# An antibody Fv against a Bacteroides WxcM-like protein

The target, a Bacteroides WxcM-like protein or possibly one domain of it: MIENDVVIGNNVTVKCGVQIWDGIELEDGVMVGANTTFTNDMYPRSKNREWKLLKTKVCKGASIGAGTTILPGLVIGENAMIGAGSVVTKSVPAGEIWVGNPAKFLRKIDEQ

The starting Fv, heavy and light chains: VH: EVQLVESGGGLVQPGGSLRLSCAASGFTLSDYAIHWVRQAPGKGLEWVASIMLELRMTYYADSVKGRFTISADTSKNTAYLQMNSLRAEDTAVYYCARNKTPALKYPFTPIAYWGQGTLVTVSS VL: DIQMTQSPSSLSASVGDRVTITCRASQSIRYSLAWYQQKPGKAPKLLIYSADDLESGVPSRFSGSRSGTDFTLTISSLQPEDFATYYCQQNYNSLYTFGQGTKVEIK

In silico complex, binder last:
Amino acid sequence: MIENDVVIGNNVTVKCGVQIWDGIELEDGVMVGANTTFTNDMYPRSKNREWKLLKTKVCKGASIGAGTTILPGLVIGENAMIGAGSVVTKSVPAGEIWVGNPAKFLRKIDEQ
Amino acid sequence: EVQLVESGGGLVQPGGSLRLSCAASGFTLSDYAIHWVRQAPGKGLEWVASIMLELRMTYYADSVKGRFTISADTSKNTAYLQMNSLRAEDTAVYYCARNKTPALKYPFTPIAYWGQGTLVTVSS
Amino acid sequence: DIQMTQSPSSLSASVGDRVTITCRASQSIRYSLAWYQQKPGKAPKLLIYSADDLESGVPSRFSGSRSGTDFTLTISSLQPEDFATYYCQQNYNSLYTFGQGTKVEIK
Repeated sequence: MIENDVVIGNNVTVKCGVQIWDGIELEDGVMVGANTTFTNDMYPRSKNREWKLLKTKVCKGASIGAGTTILPGLVIGENAMIGAGSVVTKSVPAGEIWVGNPAKFLRKIDEQ
Repeated sequence: EVQLVESGGGLVQPGGSLRLSCAASGFTLSDYAIHWVRQAPGKGLEWVASIMLELRMTYYADSVKGRFTISADTSKNTAYLQMNSLRAEDTAVYYCARNKTPALKYPFTPIAYWGQGTLVTVSS
Repeated sequence: DIQMTQSPSSLSASVGDRVTITCRASQSIRYSLAWYQQKPGKAPKLLIYSADDLESGVPSRFSGSRSGTDFTLTISSLQPEDFATYYCQQNYNSLYTFGQGTKVEIK
């Protein structure tokens, strides 16, 4: 399901069971694995007065493993990779691989 | 007492190069998005480039891609704009600017703090 | 590529007038719209962020509103210090596009 204010780039793959809320942007070449959840904390009554600043961006070439949970207002950097089943609680720098719950840095893409 | 102080402007011939500096004080430069915004004489504001150092992200306006490079030196708390292959249409006051909130908290927030600007004149 | 179309390009007004400036985005930018004031020889100053939130220290005669992709800056009662150029700017994506500006001049 994709809402009205979603911006999706070219060659984006969104697998089954993914819901894309307002304020989510998926750039070119992004892959979103099945059953990934973009959580949404856009409650005016939640005492978070900064809710209008919550925008999630998945940058060019990033990939998100199946069953991942992504908290609102985060950036997944260019070519970053998120391991399946992760819970992403902080923005992920470009070119890094993050895994786990909470997701943490594992390595840079060009490292072993 | 957030402050941004630009320097390095001046007169340069077409095809030449300049490096602008933006000395930051009152905050840690690497925590925020830093922008360069220019204004040609008598014209409006034009966003030029941004750096989000902790996220390893840089962005450029199409008019300067391949010619300008934004960078930062965290040890000096200073951002830079390297301008190469300068053209007459690059003549402007160049402002350094910072976002309202830290980049890792809210990466796409408005510009809230501005320097005083430094003039770059590109003419024969 | 997000275009910000600002109108009018200039206007003349008297002290005490209600002034309205509009800005249209070429696509949805949600609430990611800021308004700036710039006086000659000075850096811009943030007035409104998130479409309708007043920046600290800005007089309450300034307000912002959103209707879809149309954004409005209103000055309820123009003061002598408000004669300036006003810019809208999107901060929805990484490209931070400005409108072309609106010069508010004394009549």

The site centres on the target's helical stretch from Arg49 to Leu53 and the loop after it. Nearby strands carry Lys57, Val75 and Glu96, and loops supply Asp5, Gly73 and Ser91. Numbering is sequential along each chain. Every structure and every change in binding described here is predicted, not measured. The parent sequence is always the best design so far.

## The heavy-chain CDR3 and the target helix

The first mutant changes heavy-chain Tyr106 to Trp and light-chain Tyr31 to Asn. Tyr106 hydrogen-bonds to target Glu50 and lies against Leu53 and Leu54, while Tyr31 rests on target Trp51 and Lys52. My guess from the prediction is that the pair weakens binding. No reliable pose emerges; the bulkier Trp may fit poorly, or Asn may cover too little of the helix.

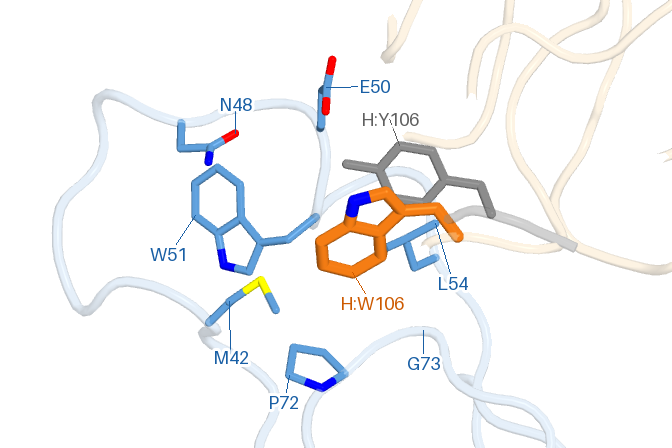
Heavy-chain Tyr106 to Trp near target Glu50, Trp51 and Leu54, with the old side chain gray, the new one orange and target residues blue. Dashes in these pictures mark polar contacts in a single prediction; the discussion ignores those that don't recur across predictions.

Next come heavy-chain Lys105 to Thr and Tyr106 to Asn. The lysine forms a salt bridge with target Glu50, the tyrosine's hydrogen-bond partner. This is probably a worse binder, by the calculation. Its placement is uncertain, but short, neutral side chains would plausibly give up both the charge pairing and the ring's packing.

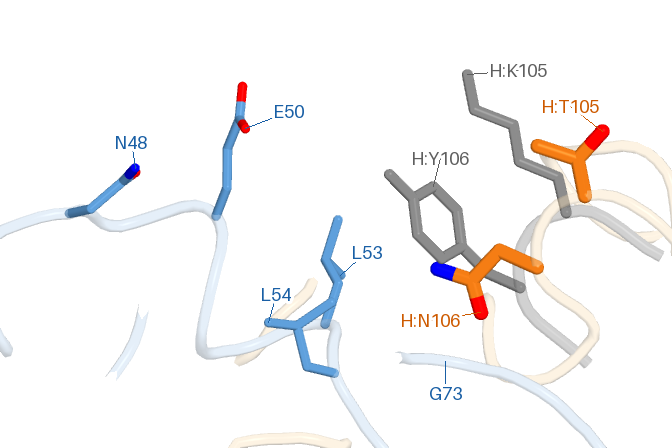
Heavy-chain Lys105 to Thr and Tyr106 to Asn, with target Glu50, Leu53 and Leu54.

Another mutant combines heavy-chain Tyr59 to Asp with light-chain Gln27 to Gly, Ser50 to Asp and Asp53 to Glu. Tyr59 grazes target Lys57 and Cys59, and Gln27 grazes Val7. Ser50 lies against target Lys52, with which Asp53 forms a salt bridge. Once these changes are in place, the Fv is predicted to bind more loosely. There is no dependable structure, though crowding acids beside light-chain Asp52 could be costly.

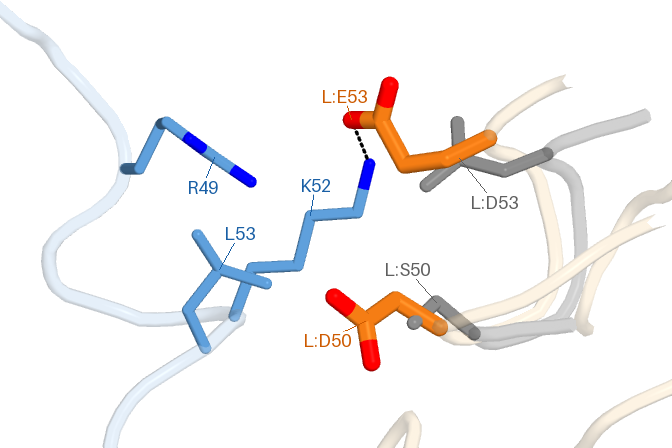
Light-chain Ser50 to Asp and Asp53 to Glu, with target Arg49, Lys52 and Leu53.

Heavy-chain Thr101 to Leu alters a residue with no steady target contact. Under this change, predicted binding is better, and the mutant becomes the parent sequence. Leu101 makes no steady contact either. However, heavy-chain Leu104 now packs and hydrogen-bonds through its backbone with target Ser91, while heavy-chain Tyr106 lets go of target Glu50 and Leu53. I infer an indirect effect on how the loop sits.

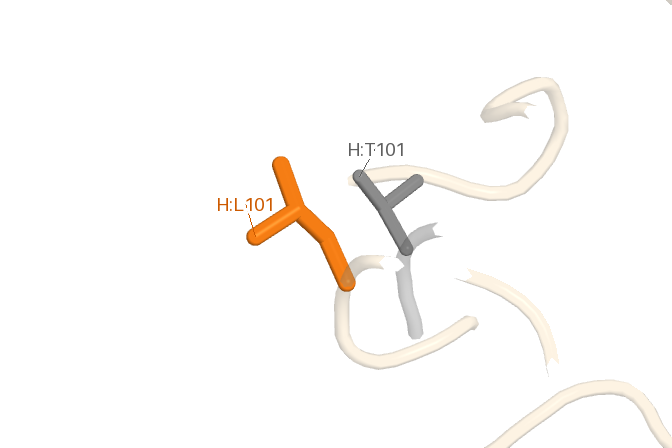
Heavy-chain Thr101 to Leu, with no target residue close enough to draw.

## The heavy-chain CDR2 and light-chain CDR1

Heavy-chain Leu55 to Tyr, Leu104 to Val and Pro107 to Ala arrive together with light-chain Arg30 to Tyr. Leu55 sits on target Ser91 and Pro93, with a backbone hydrogen bond to Ala94. Leu104 holds target Ser91, Pro107 covers Gly73 to Val75, and Arg30 pairs with Asp22. I expect from the modelling that this set weakens binding greatly. It yields no trustworthy pose, and with so many contacts disturbed I cannot assign blame.

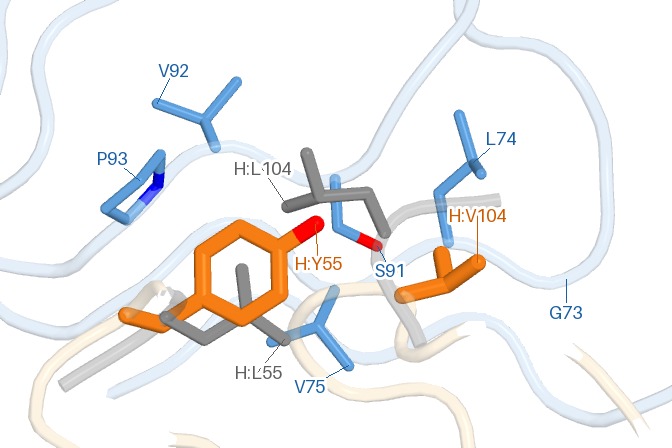
Heavy-chain Leu104 to Val and Leu55 to Tyr, laid onto the parent's pose near target Val75, Ser91 and Pro93.

Heavy-chain Leu55 to Glu then tests the contact with target Ser91 and Pro93 on its own. The prediction marks this as probably a much worse binder. It does not dock convincingly. In this parent's arrangement, a carboxylate may be a poor substitute for leucine against the proline ring.

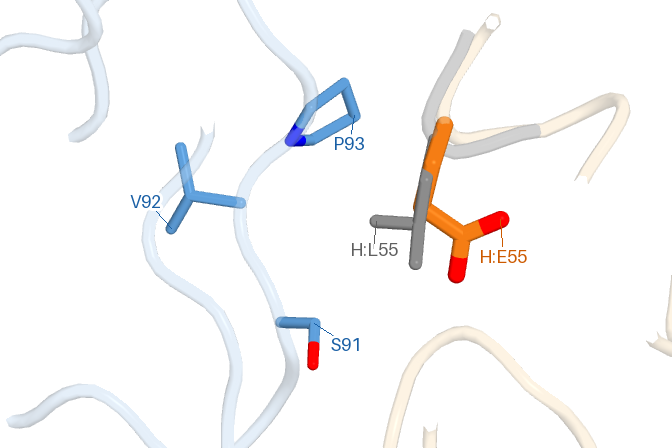
Heavy-chain Leu55 to Glu, laid onto the parent's pose beside target Ser91, Val92 and Pro93.

The next mutant carries heavy-chain Met52 to Gly, Glu54 to Asp and Met57 to Tyr, plus light-chain Arg30 to Phe. Met52 has no steady contact, Glu54 brushes target Pro93, Met57 rests on Val75, and Arg30 lies against Asp22 and Gly23. With these substitutions, the Fv is modelled as binding far more loosely. No pose is reliable. Phe cannot keep the salt bridge to target Asp22, and glycine might also loosen the heavy-chain CDR2.

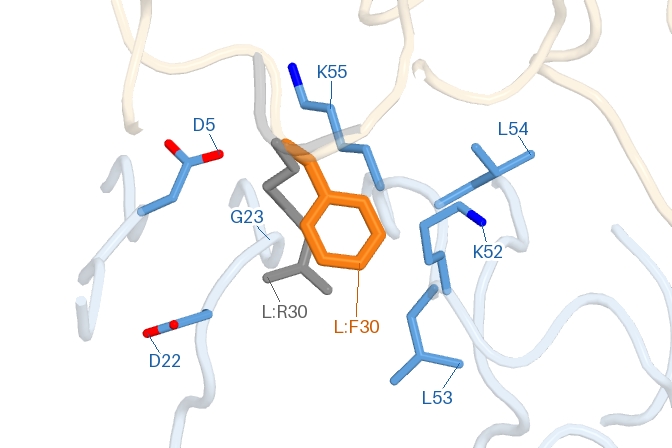
Light-chain Arg30 to Phe, laid onto the parent's pose near target Asp5, Asp22 and Gly23.

Heavy-chain Leu55 to Trp and Leu104 to Tyr are paired with light-chain Arg30 to His and Asn93 to His. Both leucines meet target Ser91, Arg30 pairs with Asp22, and Asn93 only skims Lys55. Under these changes, computed binding is much worse, with no settled pose. Large rings might crowd target Ser91, and the shorter, mostly neutral histidine is a doubtful replacement for arginine.

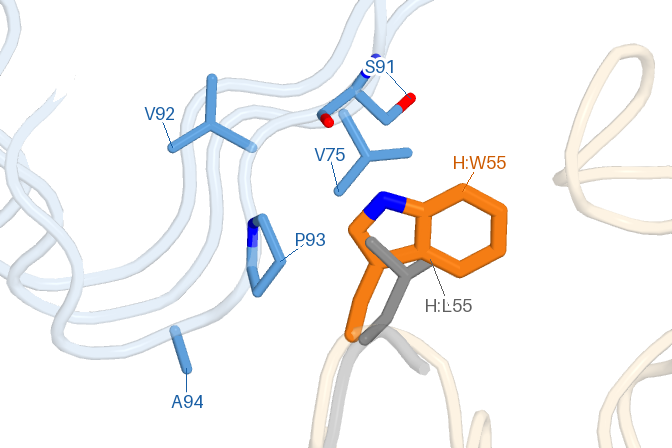
Heavy-chain Leu55 to Trp among target Val75, Ser91, Pro93 and Ala94.

Light-chain Ser28 to Tyr enlarges a residue that touches target Asp5. My reading of the prediction is that it leaves binding about unchanged, so the parent sequence stays. Tyr28 keeps that contact and hydrogen-bonds to target Asp22, while heavy-chain Tyr106 regains target Glu50. But light-chain Arg30 loses its salt bridge, and heavy-chain Leu104 its packing on target Ser91. Gains and losses seem to cancel.

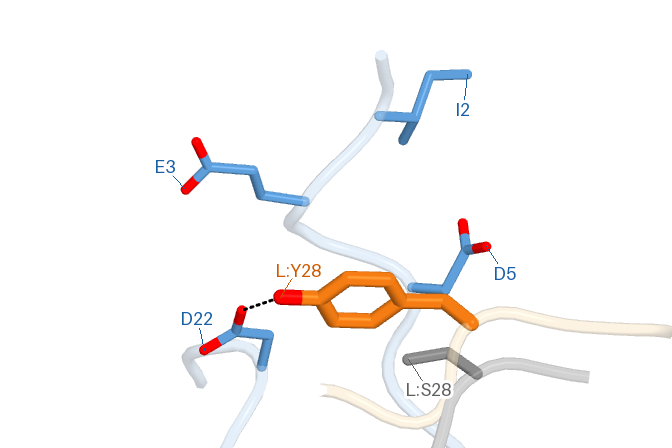
Light-chain Ser28 to Tyr near target Glu3, Asp5 and Asp22.

Heavy-chain Leu55 to Glu and light-chain Ser28 to Tyr now return, alongside light-chain Tyr31 to Trp and Ser94 to Gln. In the parent, Leu55 sits on target Ser91 and Pro93, Ser28 on Asp5 and Tyr31 on Lys52, while Ser94 scarcely reaches Lys57. This is probably a better binder, as computed, and it becomes the parent sequence.

The pose shifts. Glu55 keeps only target Ser91, Tyr28 hydrogen-bonds to Asp5 and packs on Val7, Trp31 lies on Lys52, and Gln94 hydrogen-bonds to Lys57. On the heavy chain, Lys105 gains a salt bridge to target Asp41, Arg56 settles on target Pro93 and escapes the like charge of Lys108, and Leu104 loses its hydrogen bonds to target Ser91. No single change can take the credit. Glu55 was very unfavorable alone, so presumably the new arrangement accommodates it.

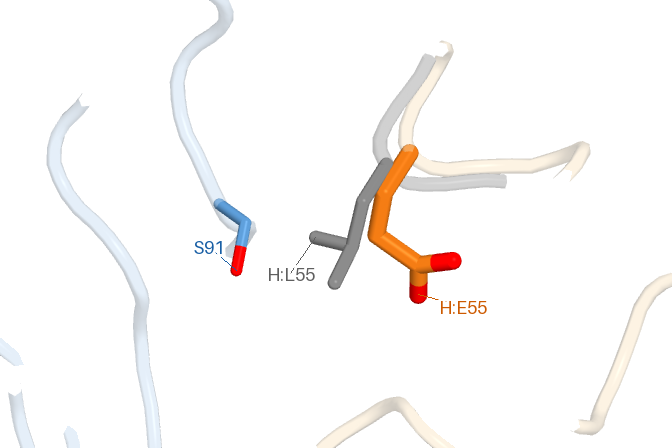
Heavy-chain Leu55 to Glu beside target Ser91, with the earlier binder laid onto this mutant's pose.

## Around target Gly73 and Leu53

Heavy-chain Pro107 to Leu replaces a ring that sits on target Gly73 and Val75. Once leucine is there, the Fv is expected to bind far more loosely, and no credible pose is found. Proline probably both fixes the loop and fits this surface closely, jobs that neither Leu nor the earlier Ala would do well.

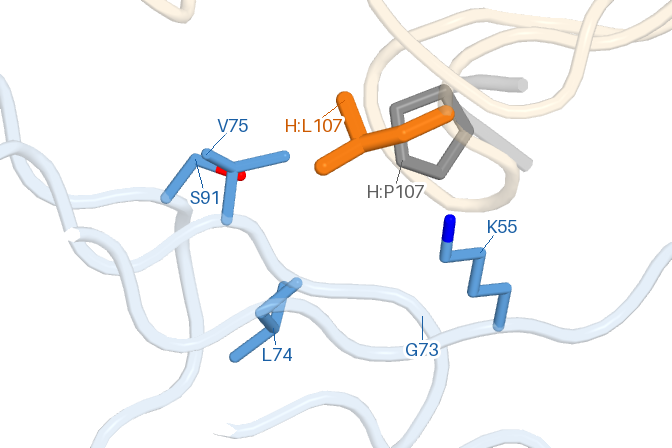
Heavy-chain Pro107 to Leu, laid onto the parent's pose near target Gly73, Leu74 and Val75.

Light-chain Arg30 to Tyr is next, by itself. The arginine now forms a salt bridge with target Asp5, lies against Gly23, and hydrogen-bonds to the backbone of Lys52 and Leu54. Under this change, predicted binding is far worse. The pose is unresolved, but tyrosine lacks the charge and the spread of hydrogen-bond donors that likely suit this spot.

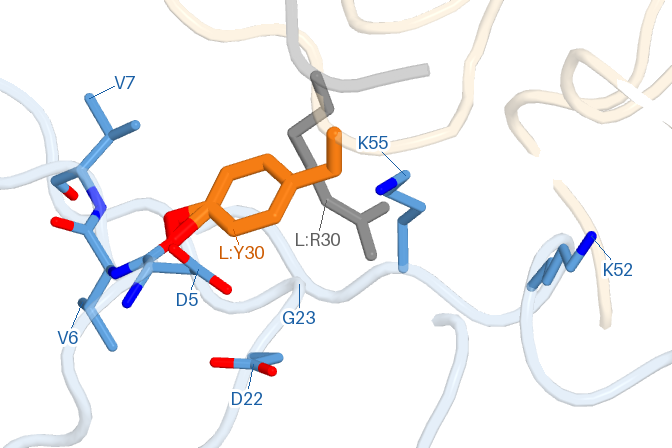
Light-chain Arg30 to Tyr among target Asp5, Asp22, Gly23 and Lys52.

Heavy-chain Lys105 to Tyr comes with light-chain Ser50 to Arg. Lys105 pairs with target Asp41, rests on Leu54 and makes a backbone hydrogen bond with Gly73; Ser50 touches target Lys52. Going by the model, my guess is that these changes sharply weaken binding. Without a firm pose, I suspect the lost salt bridge, the positive charge placed beside target Lys52, or both.

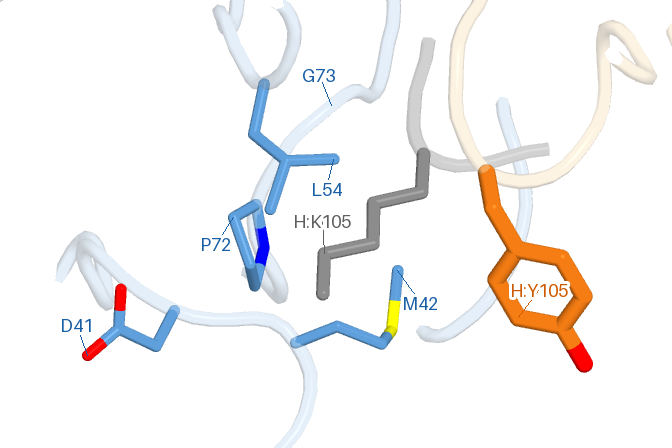
Heavy-chain Lys105 to Tyr near target Asp41, Leu54 and Gly73.

Heavy-chain Pro110 to Ile accompanies light-chain Arg30 to Gln. The proline just brushes target Leu53, while the arginine links target Asp5 to the backbone of Lys52 and Leu54. The calculation suggests a much worse binder, with no convincing pose. Glutamine can donate hydrogen bonds but, like Tyr, Phe and His, is probably short of arginine's charge and reach. Losing the proline may also matter.

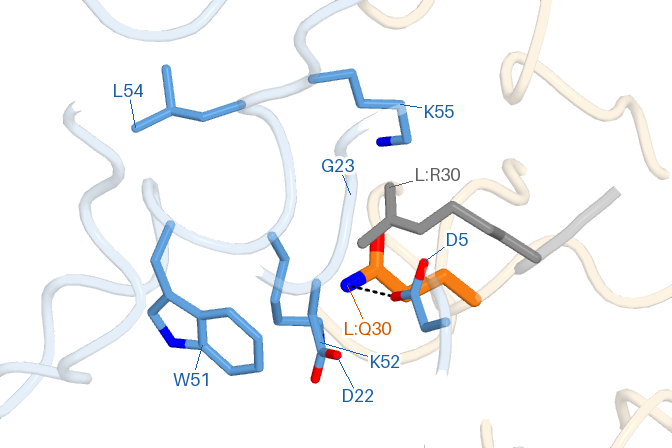
Light-chain Arg30 to Gln near target Asp5, Lys52 and Leu54.

Heavy-chain Leu104 to Glu is combined with heavy-chain Thr109 to Ser. Leu104 by now only skims target Leu74, Thr89 and Lys90, and Thr109 packs against target Leu53. With both in place, the Fv is predicted to bind more tightly, and this becomes the parent sequence. Glu104 lightly touches target Gly73 and Leu74, and Ser109 hardly meets Leu53. These contacts do not explain the gain, though a polar residue may suit the loosely packed position 104.

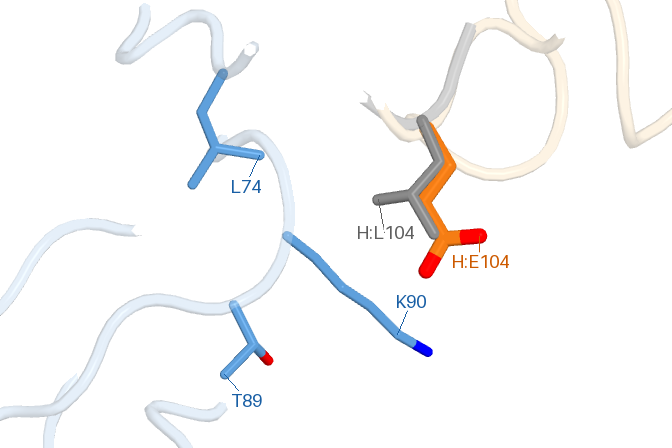
Heavy-chain Leu104 to Glu near target Leu74, Thr89 and Lys90.

Heavy-chain Leu53 to Val shortens a side chain with no steady target contact. Under this change, computed binding is essentially unaffected, and the parent sequence is kept. Valine makes no steady contact either, which probably explains the indifference.

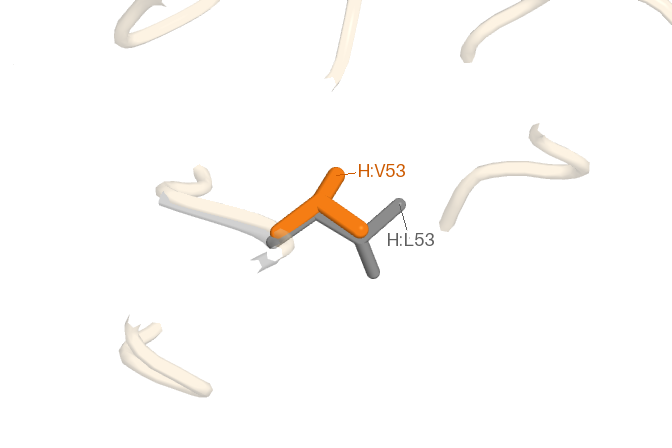
Heavy-chain Leu53 to Val, with no target residue near enough to show.

## What this target wants

The best design carries heavy-chain Glu55, Leu101, Glu104 and Ser109 with light-chain Tyr28, Trp31 and Gln94. It has a confidently modelled interface and is predicted to bind far better than the start.

Its sequence: VH: EVQLVESGGGLVQPGGSLRLSCAASGFTLSDYAIHWVRQAPGKGLEWVASIMLEERMTYYADSVKGRFTISADTSKNTAYLQMNSLRAEDTAVYYCARNKLPAEKYPFSPIAYWGQGTLVTVSS VL: DIQMTQSPSSLSASVGDRVTITCRASQYIRWSLAWYQQKPGKAPKLLIYSADDLESGVPSRFSGSRSGTDFTLTISSLQPEDFATYYCQQNYNQLYTFGQGTKVEIK

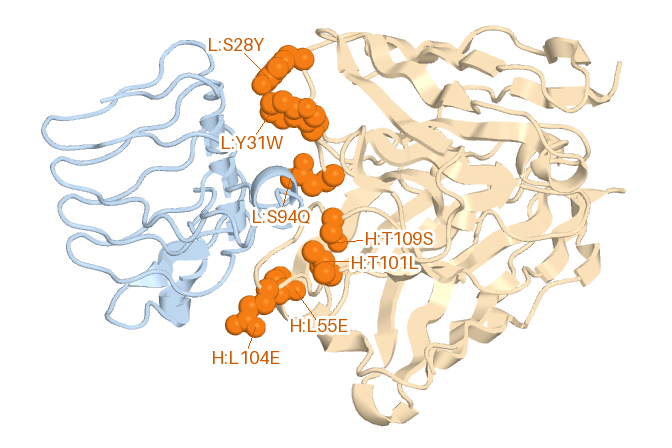
The final complex, with the target pale blue, the binder pale orange and side chains that differ from the start as orange spheres.

The predictions favor matched charges. Light-chain Arg30 pairs with target Asp5, and heavy-chain Lys105 and Arg56 with target Asp41 and Glu96. Light-chain Asp52 and Asp53 meet target Lys52, which also takes an aromatic ring from light-chain position 31.

They also favor close nonpolar packing. Heavy-chain Pro107, Phe108 and Met57 cover target Val75, while heavy-chain Leu101, Tyr106 and Pro110 gather on target Leu53. At the edges, light-chain Tyr28, Tyr92 and Gln94 hydrogen-bond to target Asp5, Lys55 and Lys57 respectively.

Single changes argue most clearly against replacing light-chain Arg30 with a ring or heavy-chain Pro107 with something bulkier. Combined changes also caution against altering heavy-chain Lys105 or Tyr106, or putting a charge at light-chain position 50. Heavy-chain Glu55 is favored only together with its light-chain partners, so those changes are best carried as a set.